# Redesigning a minibinder interface against HypC

The target is the bacterial hydrogenase isoenzymes formation protein HypC: MCLAVPGKILSIQDSDNELMRFGKVSFGGIVKDVNLAYTPEAKVGDYVIVHVGFALNTVDESEAMKVFEYLKEIDGLDELTGEEKEQ

The starting design is an 88-residue minibinder: SLEDEIDELLRMLRRAMKRLLEAAKKDPENRERLLEKRRNLRITSKSLKEIKENIGSIPEDVIRKILDIVYKMIEYVEEFIAEAEAAQ

Backbone model:
Amino acid sequence: MCLAVPGKILSIQDSDNELMRFGKVSFGGIVKDVNLAYTPEAKVGDYVIVHVGFALNTVDESEAMKVFEYLKEIDGLDELTGEEKEQ
Amino acid sequence: SLEDEIDELLRMLRRAMKRLLEAAKKDPENRERLLEKRRNLRITSKSLKEIKENIGSIPEDVIRKILDIVYKMIEYVEEFIAEAEAAQ
């Protein structure tokens, strides 16, 4: 599943170039490495919208939480059907 | 085609990762930085493979923004290696 998912930045690698700006991003319990080059203003604690490992914009916390709640509702419906699909 | 562009970038990433590894073997002072860049390129390669596998599901303008970042990353890495080699 290749969708735009909000995530919270947990840490950012020290780097000598903006293009190599990588961080650990939490997606509701799953942590992945994400390229942050396109969001140079984003800091630890901020939320970003991630497309296939790349953060393309920031969102505020209230918007991120609304999307998380929506995704949890959809995911909860999938769990009720007994199917869990990783992506 | 867009898929052809992704394939070319994947080839360029593989070459750059190989160069980073070889440079790291010869340059203890920069070894940690070189290997970190290689790890980041490996992460990037995985992302491009995922885009390729799902190319019809991702808006083209999103893919093109990502490819632009990747082209620039590779160019930066090539310059970094050249500068590190020259300083030896």
């Amino acid at each position: 599943m290749c969708l735009a998912v909000p995530g919270k930045i947990l840490s950012i690698q020290d780097s000598d170039n903006e293009l190599m700006r990588f961080g650990k991003v939490s997606f509701g319990g799953i942590v992945k490495d994400v390229n942050l080059a396109y969001t140079p203003e984003a800091k630890v604690g901020d939320y970003v919208i991630v497309h296939v490992g790349f953060a393309l914009n920031t969102v505020d916390e209230s918007e991120a939480m609304k999307v998380f709640e929506y995704l949890k509702e959809i995911d909860g419906l999938d769990e009720l059907t007994g199917e869990e699909k990783e992506q | 085609s867009l898929e052809d562009e992704i394939d070319e970038l994947l080839r360029m990433l593989r070459r750059a990762m190989k160069r980073l590894l070889e440079a790291a073997k010869k340059d203890p002072e920069n070894r940690e930085r070189l290997l970190e860049k290689r790890r980041n390129l490996r992460i990037t390669s995985k992302s491009l493979k995922e885009i390729k596998e799902n190319i019809g599901s991702i808006p083209e303008d999103v893919i093109r923004k990502i490819l632009d970042i990747v082209y620039k990353m590779i160019e930066y890495v090539e310059e970094f290696i050249a500068e590190a080699e020259a300083a030896q």

The site combined target strand residues F22, D33, N35, H51, F54 and L56 with loop residues including M1, C2, Q13 to N17, L19, M20, A37, Y38, V52 and G53. The binder lay across it with helices 2 and 3.

All structures and outcomes here were computed, and no affinity was measured. Each trial was made from, and compared with, the best design up to that point, called the parent sequence.

## 1. E36Q/S47N

On the binder's helix 2, E36 grazed target Q13 and D14, while S47 lay against V52 and F54 and hydrogen-bonded to the V52 backbone. The predicted interface was better than that of the starting design, so this became the parent sequence.

N47 kept both neighbours without the hydrogen bond, and Q36 brushed only Q13. Removing a negative charge near target D14 may have helped, but the two changes were not separated.

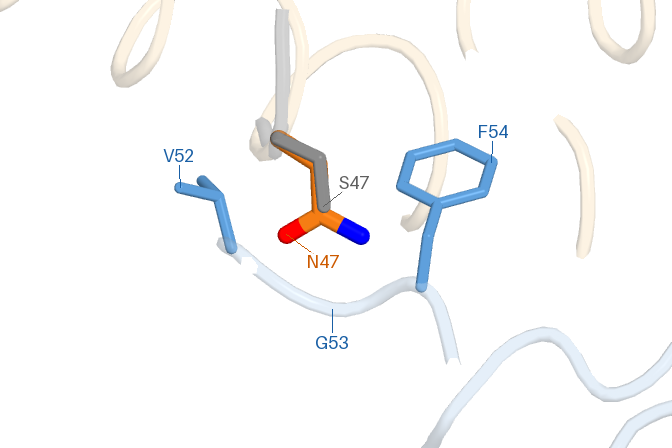
S47N beside target V52, G53 and F54, with the old side chain gray, the new one orange and target residues blue. In every panel, a dashed line is a polar contact in that particular model; the discussion ignores those that don't recur across predictions.

## 2. N47W/S57K/I69W

Binder N47 contacted target V52 and F54, S57 skimmed M1 and C2, and I69 on helix 3 rested against Y38 and F54. The modelled interaction suffered.

Both tryptophans reached much further, W69 hydrogen-bonding to the target's L19 backbone, and K57 met M1. However, binder I43, V70 and M73 lost target F22, F54 and L19 respectively. The large rings probably crowded out existing packing.

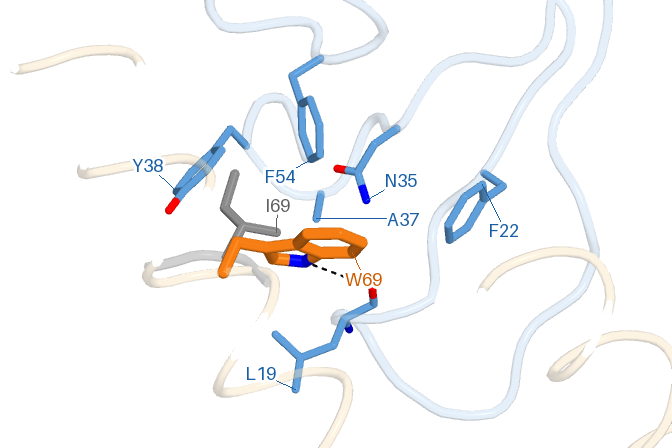
I69W with target L19, F22, N35, A37, Y38 and F54.

## 3. K37M/M73N/Y76N

Binder K37 formed a salt bridge with target D16 and touched M20. M73 nestled among L19, M20 and F22, and Y76 hydrogen-bonded to D16 while contacting N17 and M20. Predicted affinity fell sharply.

M37 kept only M20. N73 hydrogen-bonded to target N35 and the L19 backbone, and N76 to N17. These bonds apparently could not replace the hydrophobic cover that two larger side chains had given the target's L19/M20/F22 patch.

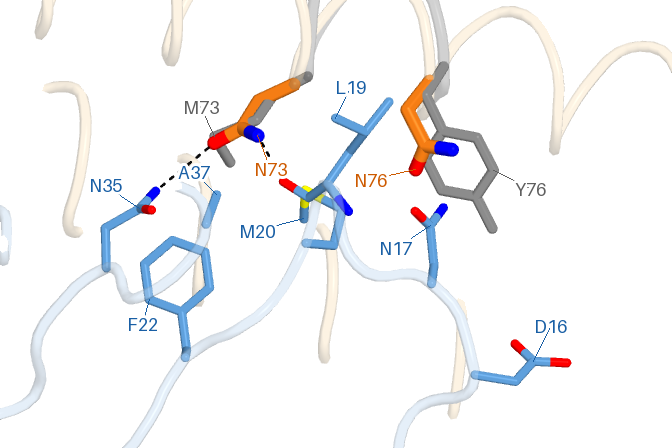
M73N/Y76N with target D16, N17, L19, M20, F22, N35 and A37.

## 4. K37Y/G56N

Binder K37 paired with target D16 and leaned on M20, whereas G56 had no lasting target contact. For predicted binding, the changes were inconsequential, and the parent sequence stayed.

Y37 retained M20, and N56 remained out of contact. Both the salt bridge and binder Y76's hydrogen bond to D16 disappeared, suggesting that neither was essential.

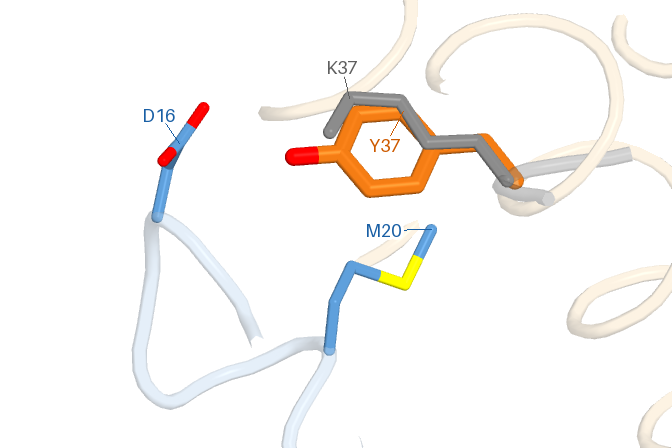
K37Y beside target D16 and M20.

## 5. I43F/I66V/M73F

Binder I43 sat against target F22 and D33, I66 against F54, and M73 against L19, M20 and F22. The predicted interface was far worse than that of the parent sequence.

F43 only grazed D33, F73 lost L19, and the shorter V66 still reached F54. Binder N47 also lost V52. All three replacements were hydrophobic, so shape was the likely problem: rigid rings may fit around target F22 less well than aliphatic chains.

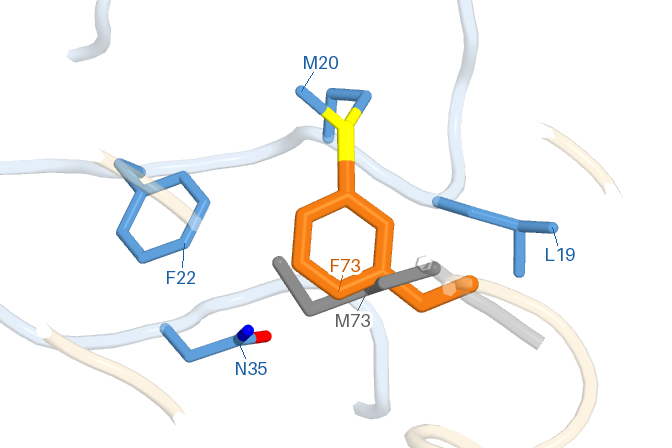
M73F with target L19, M20, F22 and N35.

## 6. V62F/I66Y

On helix 3, binder V62 touched target H51 and L56, and I66 touched F54. The computed interaction suffered badly.

F62 added F54 to its contacts and Y66 kept it, but binder N47 and V70 both lost that residue. Two extra rings probably overfilled the space around target F54.

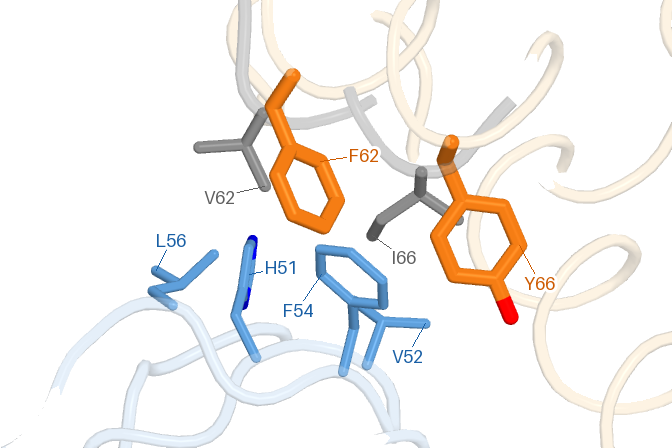
V62F/I66Y with target H51, V52, F54 and L56.

## 7. N40T/N47R/Y76F

Binder N40 hydrogen-bonded to target Q13 and lay over M20 and F22. N47 met V52 and F54, and Y76 bonded to D16 beside N17 and M20. Predicted affinity dropped steeply.

T40 and F76 kept their packing but lost their hydrogen bonds, and binder I43 lost F22. R47 extended to target G53, placing a long, charged side chain on a largely nonpolar surface. That mismatch was a plausible cost, though it was not isolated.

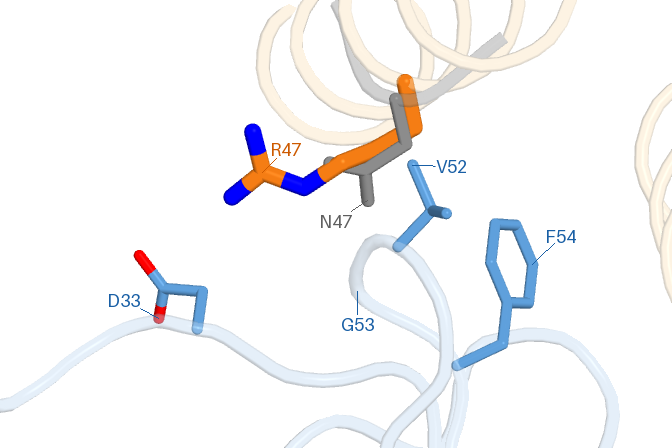
N47R with target D33, V52, G53 and F54.

## 8. K37H/N47E

Binder K37 engaged target D16 and M20, and N47 lay on V52 and F54. The pair was very harmful to predicted binding.

H37 kept only M20, E47 added G53, and binder I43 again lost F22. Since the K37 salt bridge had been dispensable in trial 4, E47 was the likelier cause. Holding a carboxylate against nonpolar groups, with target D33 in the vicinity, would be expected to cost energy.

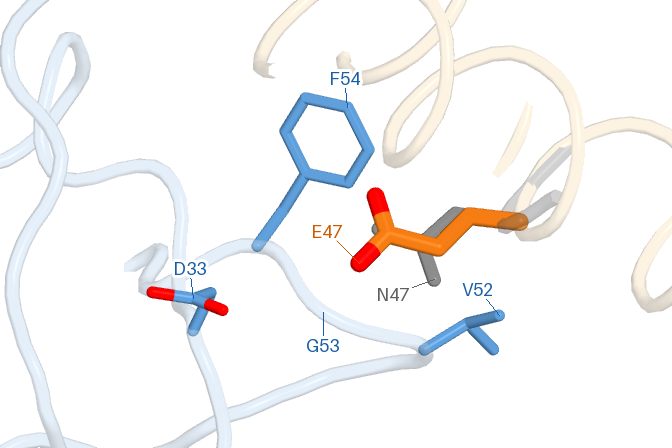
N47E with target D33, V52, G53 and F54.

## 9. A23L/L34A/K72R

Binder A23 on helix 1 and L34 on helix 2 made no persistent target contact, while K72 touched target L19. The predicted interface was about equal to that of the parent sequence, which was kept.

L23 and A34 stayed off the target, and R72 still met L19. Arginine, like lysine, has an aliphatic stem that can presumably rest against a leucine.

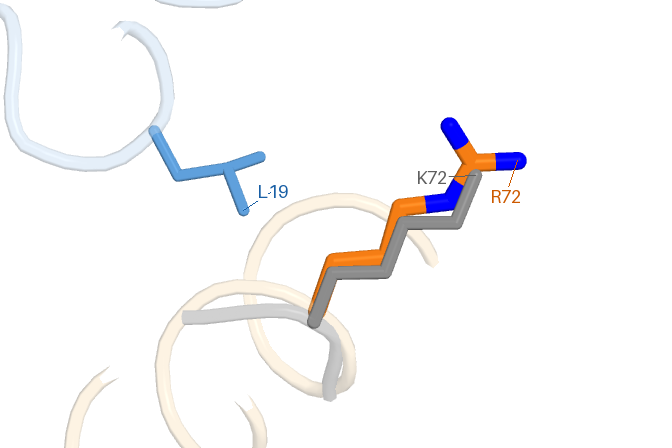
K72R beside target L19.

## 10. I58M/I66Y/Y76F

Binder loop residue I58 brushed target C2 and V52, I66 contacted F54, and Y76 met D16, N17 and M20. The modelled interaction suffered severely.

M58 settled against H51 and V52, and F76 lost the D16 hydrogen bond. Y66 touched F54, but binder N47 and V70 lost it, and V62 lost H51. The same F54 losses had accompanied I66Y in trial 6, suggesting that tyrosine was too bulky there.

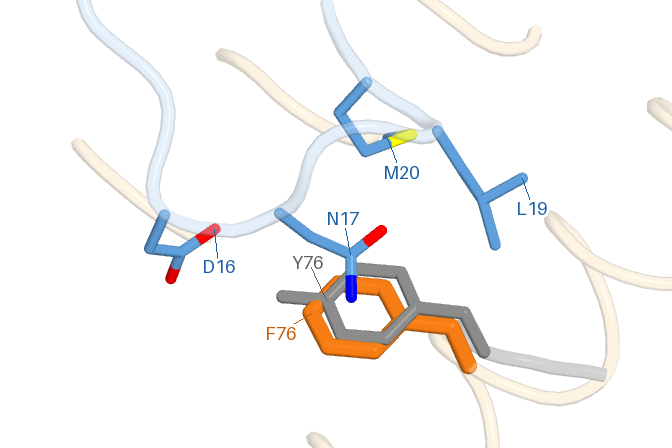
Y76F with target D16, N17, L19 and M20.

## 11. Q36E/N40V/K72T

Binder Q36 grazed target Q13, N40 hydrogen-bonded to Q13 and covered M20 and F22, and K72 touched L19. Predicted affinity fell.

E36 and T72 kept their contacts, while V40 kept its packing without the hydrogen bond. Binder Y76 gained L19, but M73 lost L19 and F22, and I43 lost F22. Valine, branched close to the backbone like the earlier threonine, may have disturbed the fit around this patch.

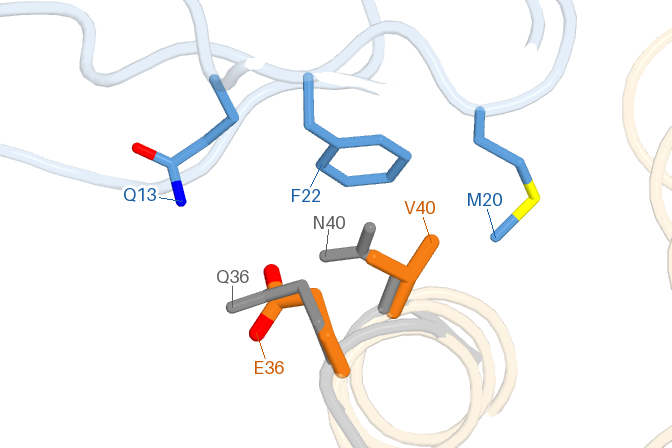
N40V/Q36E with target Q13, M20 and F22.

## 12. N40I/I69Y/F80Y

Binder N40 contacted target Q13, M20 and F22, I69 lay against Y38 and F54, and F80 skimmed D16. The combination was highly harmful to computed binding.

I40 lost the Q13 hydrogen bond, and Y80 still only skimmed D16. Y69 spread further, hydrogen-bonding to target N35 and the L19 backbone, while binder M73 lost L19 and F22. Either the ring at 69 or the branched residue at 40 could have displaced the methionine.

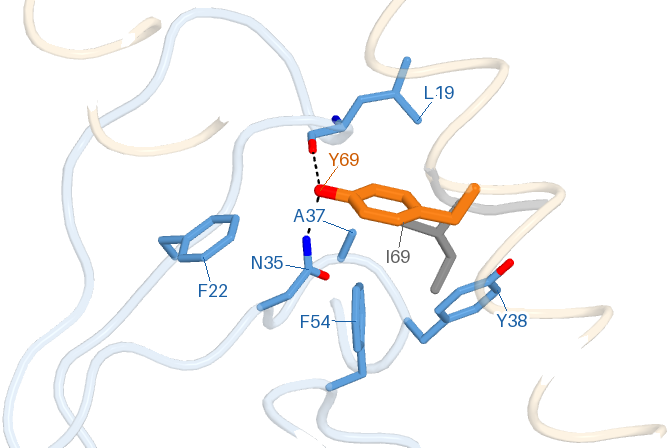
I69Y with target L19, F22, N35, A37, Y38 and F54.

## 13. R33V/Q36K

Binder R33 formed a salt bridge with target D16, and Q36 lightly touched Q13. The predicted interface roughly matched that of the parent sequence, so neither change was carried forward.

V33 left the interface, K36 made firmer contact with Q13, and binder I43 lost F22. The salt bridge was probably of limited value, perhaps because K37 also paired with D16, although K36 could have offset its loss.

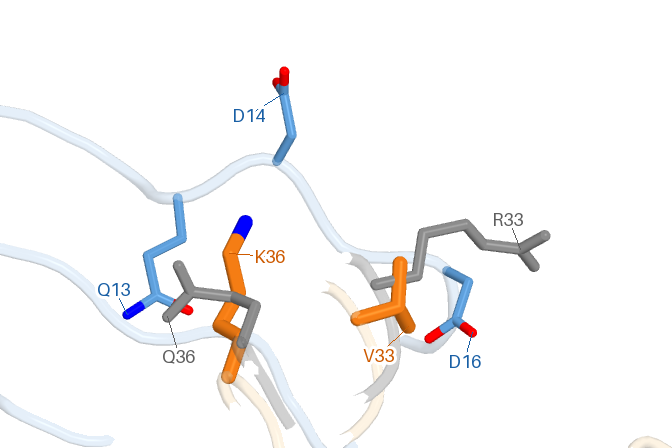
Q36K/R33V with target Q13, D14 and D16.

## 14. I43Y/N47L/S57T

Binder I43 contacted target F22 and D33, N47 contacted V52 and F54, and S57 brushed M1 and C2. The predicted interaction suffered.

Y43 kept both neighbours and added a hydrogen bond to the target's D33 backbone, while T57 lost contact. L47 shifted to G53 and F54, and both it and binder E50 lost V52. Poorer cover of target V52 may have outweighed the new bond.

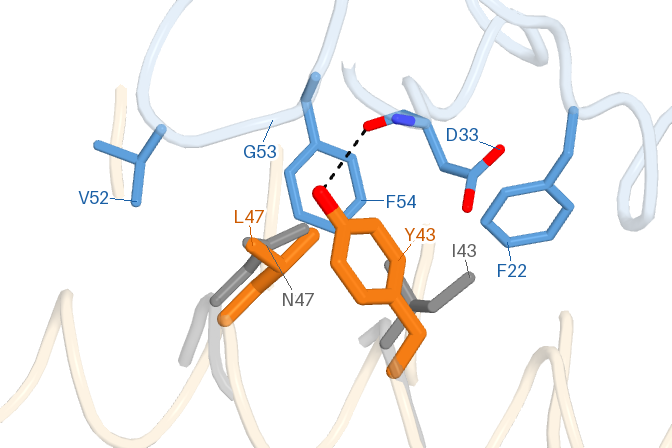
N47L/I43Y with target F22, D33, V52, G53 and F54.

## 15. N40K/I51L/I69L

Binder N40 bonded to target Q13 and lay over M20 and F22, I51 touched V52, and I69 met Y38 and F54. Predicted affinity rose, and this variant became the parent sequence.

K40 kept the packing and hydrogen-bonded to the M20 backbone instead of Q13. L51 still met V52, L69 added A37, and binder K65 gained a backbone hydrogen bond with target Y38. Lysine's unbranched stem and polar tip probably suited position 40, and leucine extended the contact at 69 without displacing M73. No single change could be credited.

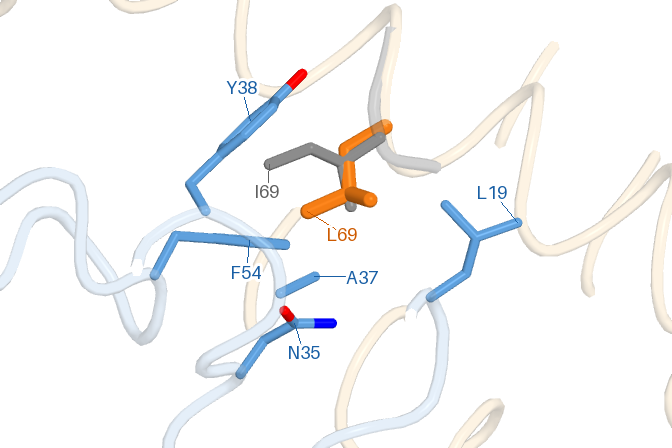
I69L with target L19, N35, A37, Y38 and F54.

## 16. A23L/Q36E/E53A

Binder Q36 now grazed target D14, while A23 and E53 had no stable target contact. The changes made no real difference to predicted binding and were not kept.

E36 brushed Q13, the other two stayed clear, and binder K65 gained L56. Restoring the glutamate at no evident cost suggested that S47N had mattered more in trial 1, though the background now differed.

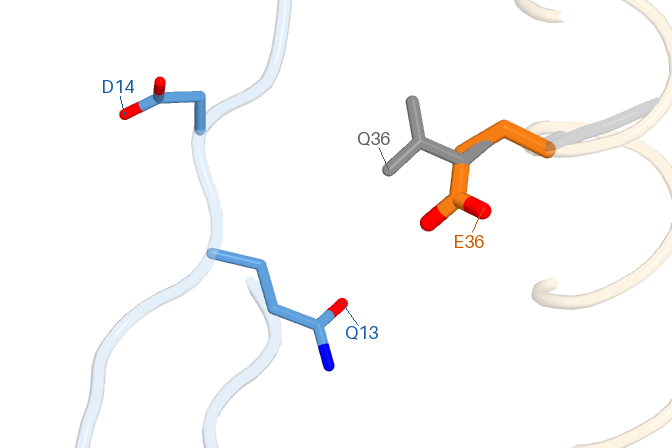
Q36E beside target Q13 and D14.

## 17. L41F/D68Q

Binder L41 made glancing contact with target M20, as D68 did with Y38. The predicted interface was about as good as that of the parent sequence, which remained in place.

F41 pressed more fully against M20, and Q68 stayed marginal. Extra contact may have added little because binder K37, K40, M73 and Y76 already surrounded that methionine.

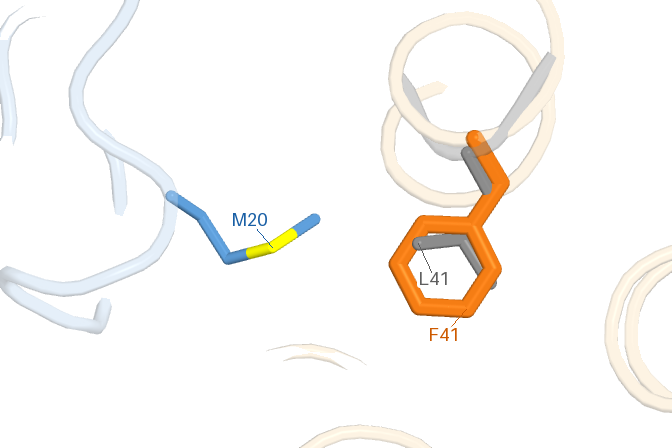
L41F beside target M20.

## 18. K37Y/P59S

Binder K37 paired with target D16 and touched M20, while loop residue P59 had no regular target contact. The modelled interaction was essentially unaffected, and the parent sequence stood.

Y37 kept M20 and hydrogen-bonded to D16, while binder Y76 lost its own bond to D16. S59 stayed away from the target. As in trial 4, the exact partners of D16 seemed to matter little.

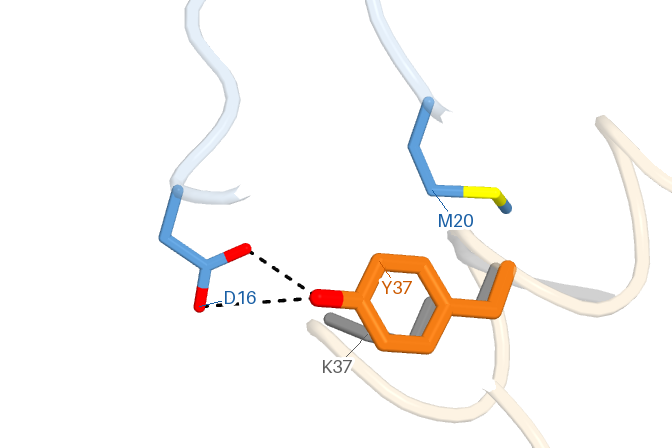
K37Y with target D16 and M20.

## The best design and what HypC wants

The best design came from trial 15, carried E36Q/N40K/S47N/I51L/I69L, and had a confidently modelled interface predicted to improve on the start: SLEDEIDELLRMLRRAMKRLLEAAKKDPENRERLLQKRRKLRITSKNLKELKENIGSIPEDVIRKILDLVYKMIEYVEEFIAEAEAAQ

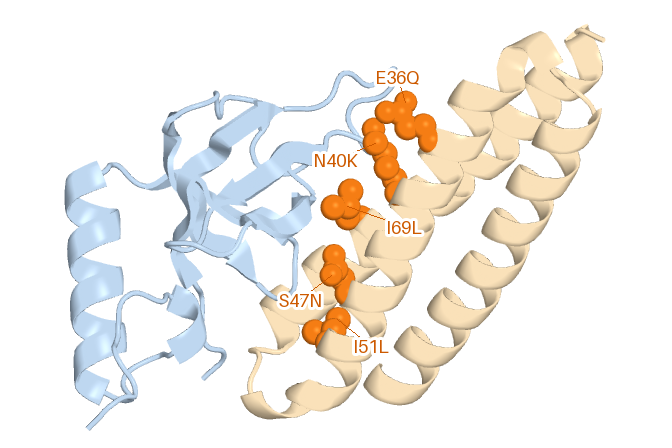
The whole final complex, with the target pale blue, the binder pale orange and side chains that differ from the start as orange spheres.

The predictions favored close, uncrowded packing on two target patches, although changes were always tested in groups, so individual preferences are inferences. Over target L19, M20 and F22, they favored flexible M73, aliphatic I43, a large aromatic at 76, and a residue with a polar tip at 40, lysine in the best design. Around target Y38, H51, V52 and F54, they favored medium aliphatic side chains (binder L51, V62, I66, L69 and V70) and a small, neutral residue such as asparagine at 47.

Predicted binding was worse in every variant with an aromatic at binder position 43, 62, 66, 69 or 73, a charged or larger residue at 47, a beta-branched residue at 40, or asparagines at 73 and 76. Individual salt bridges to target D16 and peripheral binder positions such as 36, 41 and 68 were more forgiving. Overall, the predictions favored preserving the fit around target F22 and F54 over adding contacts that displaced it.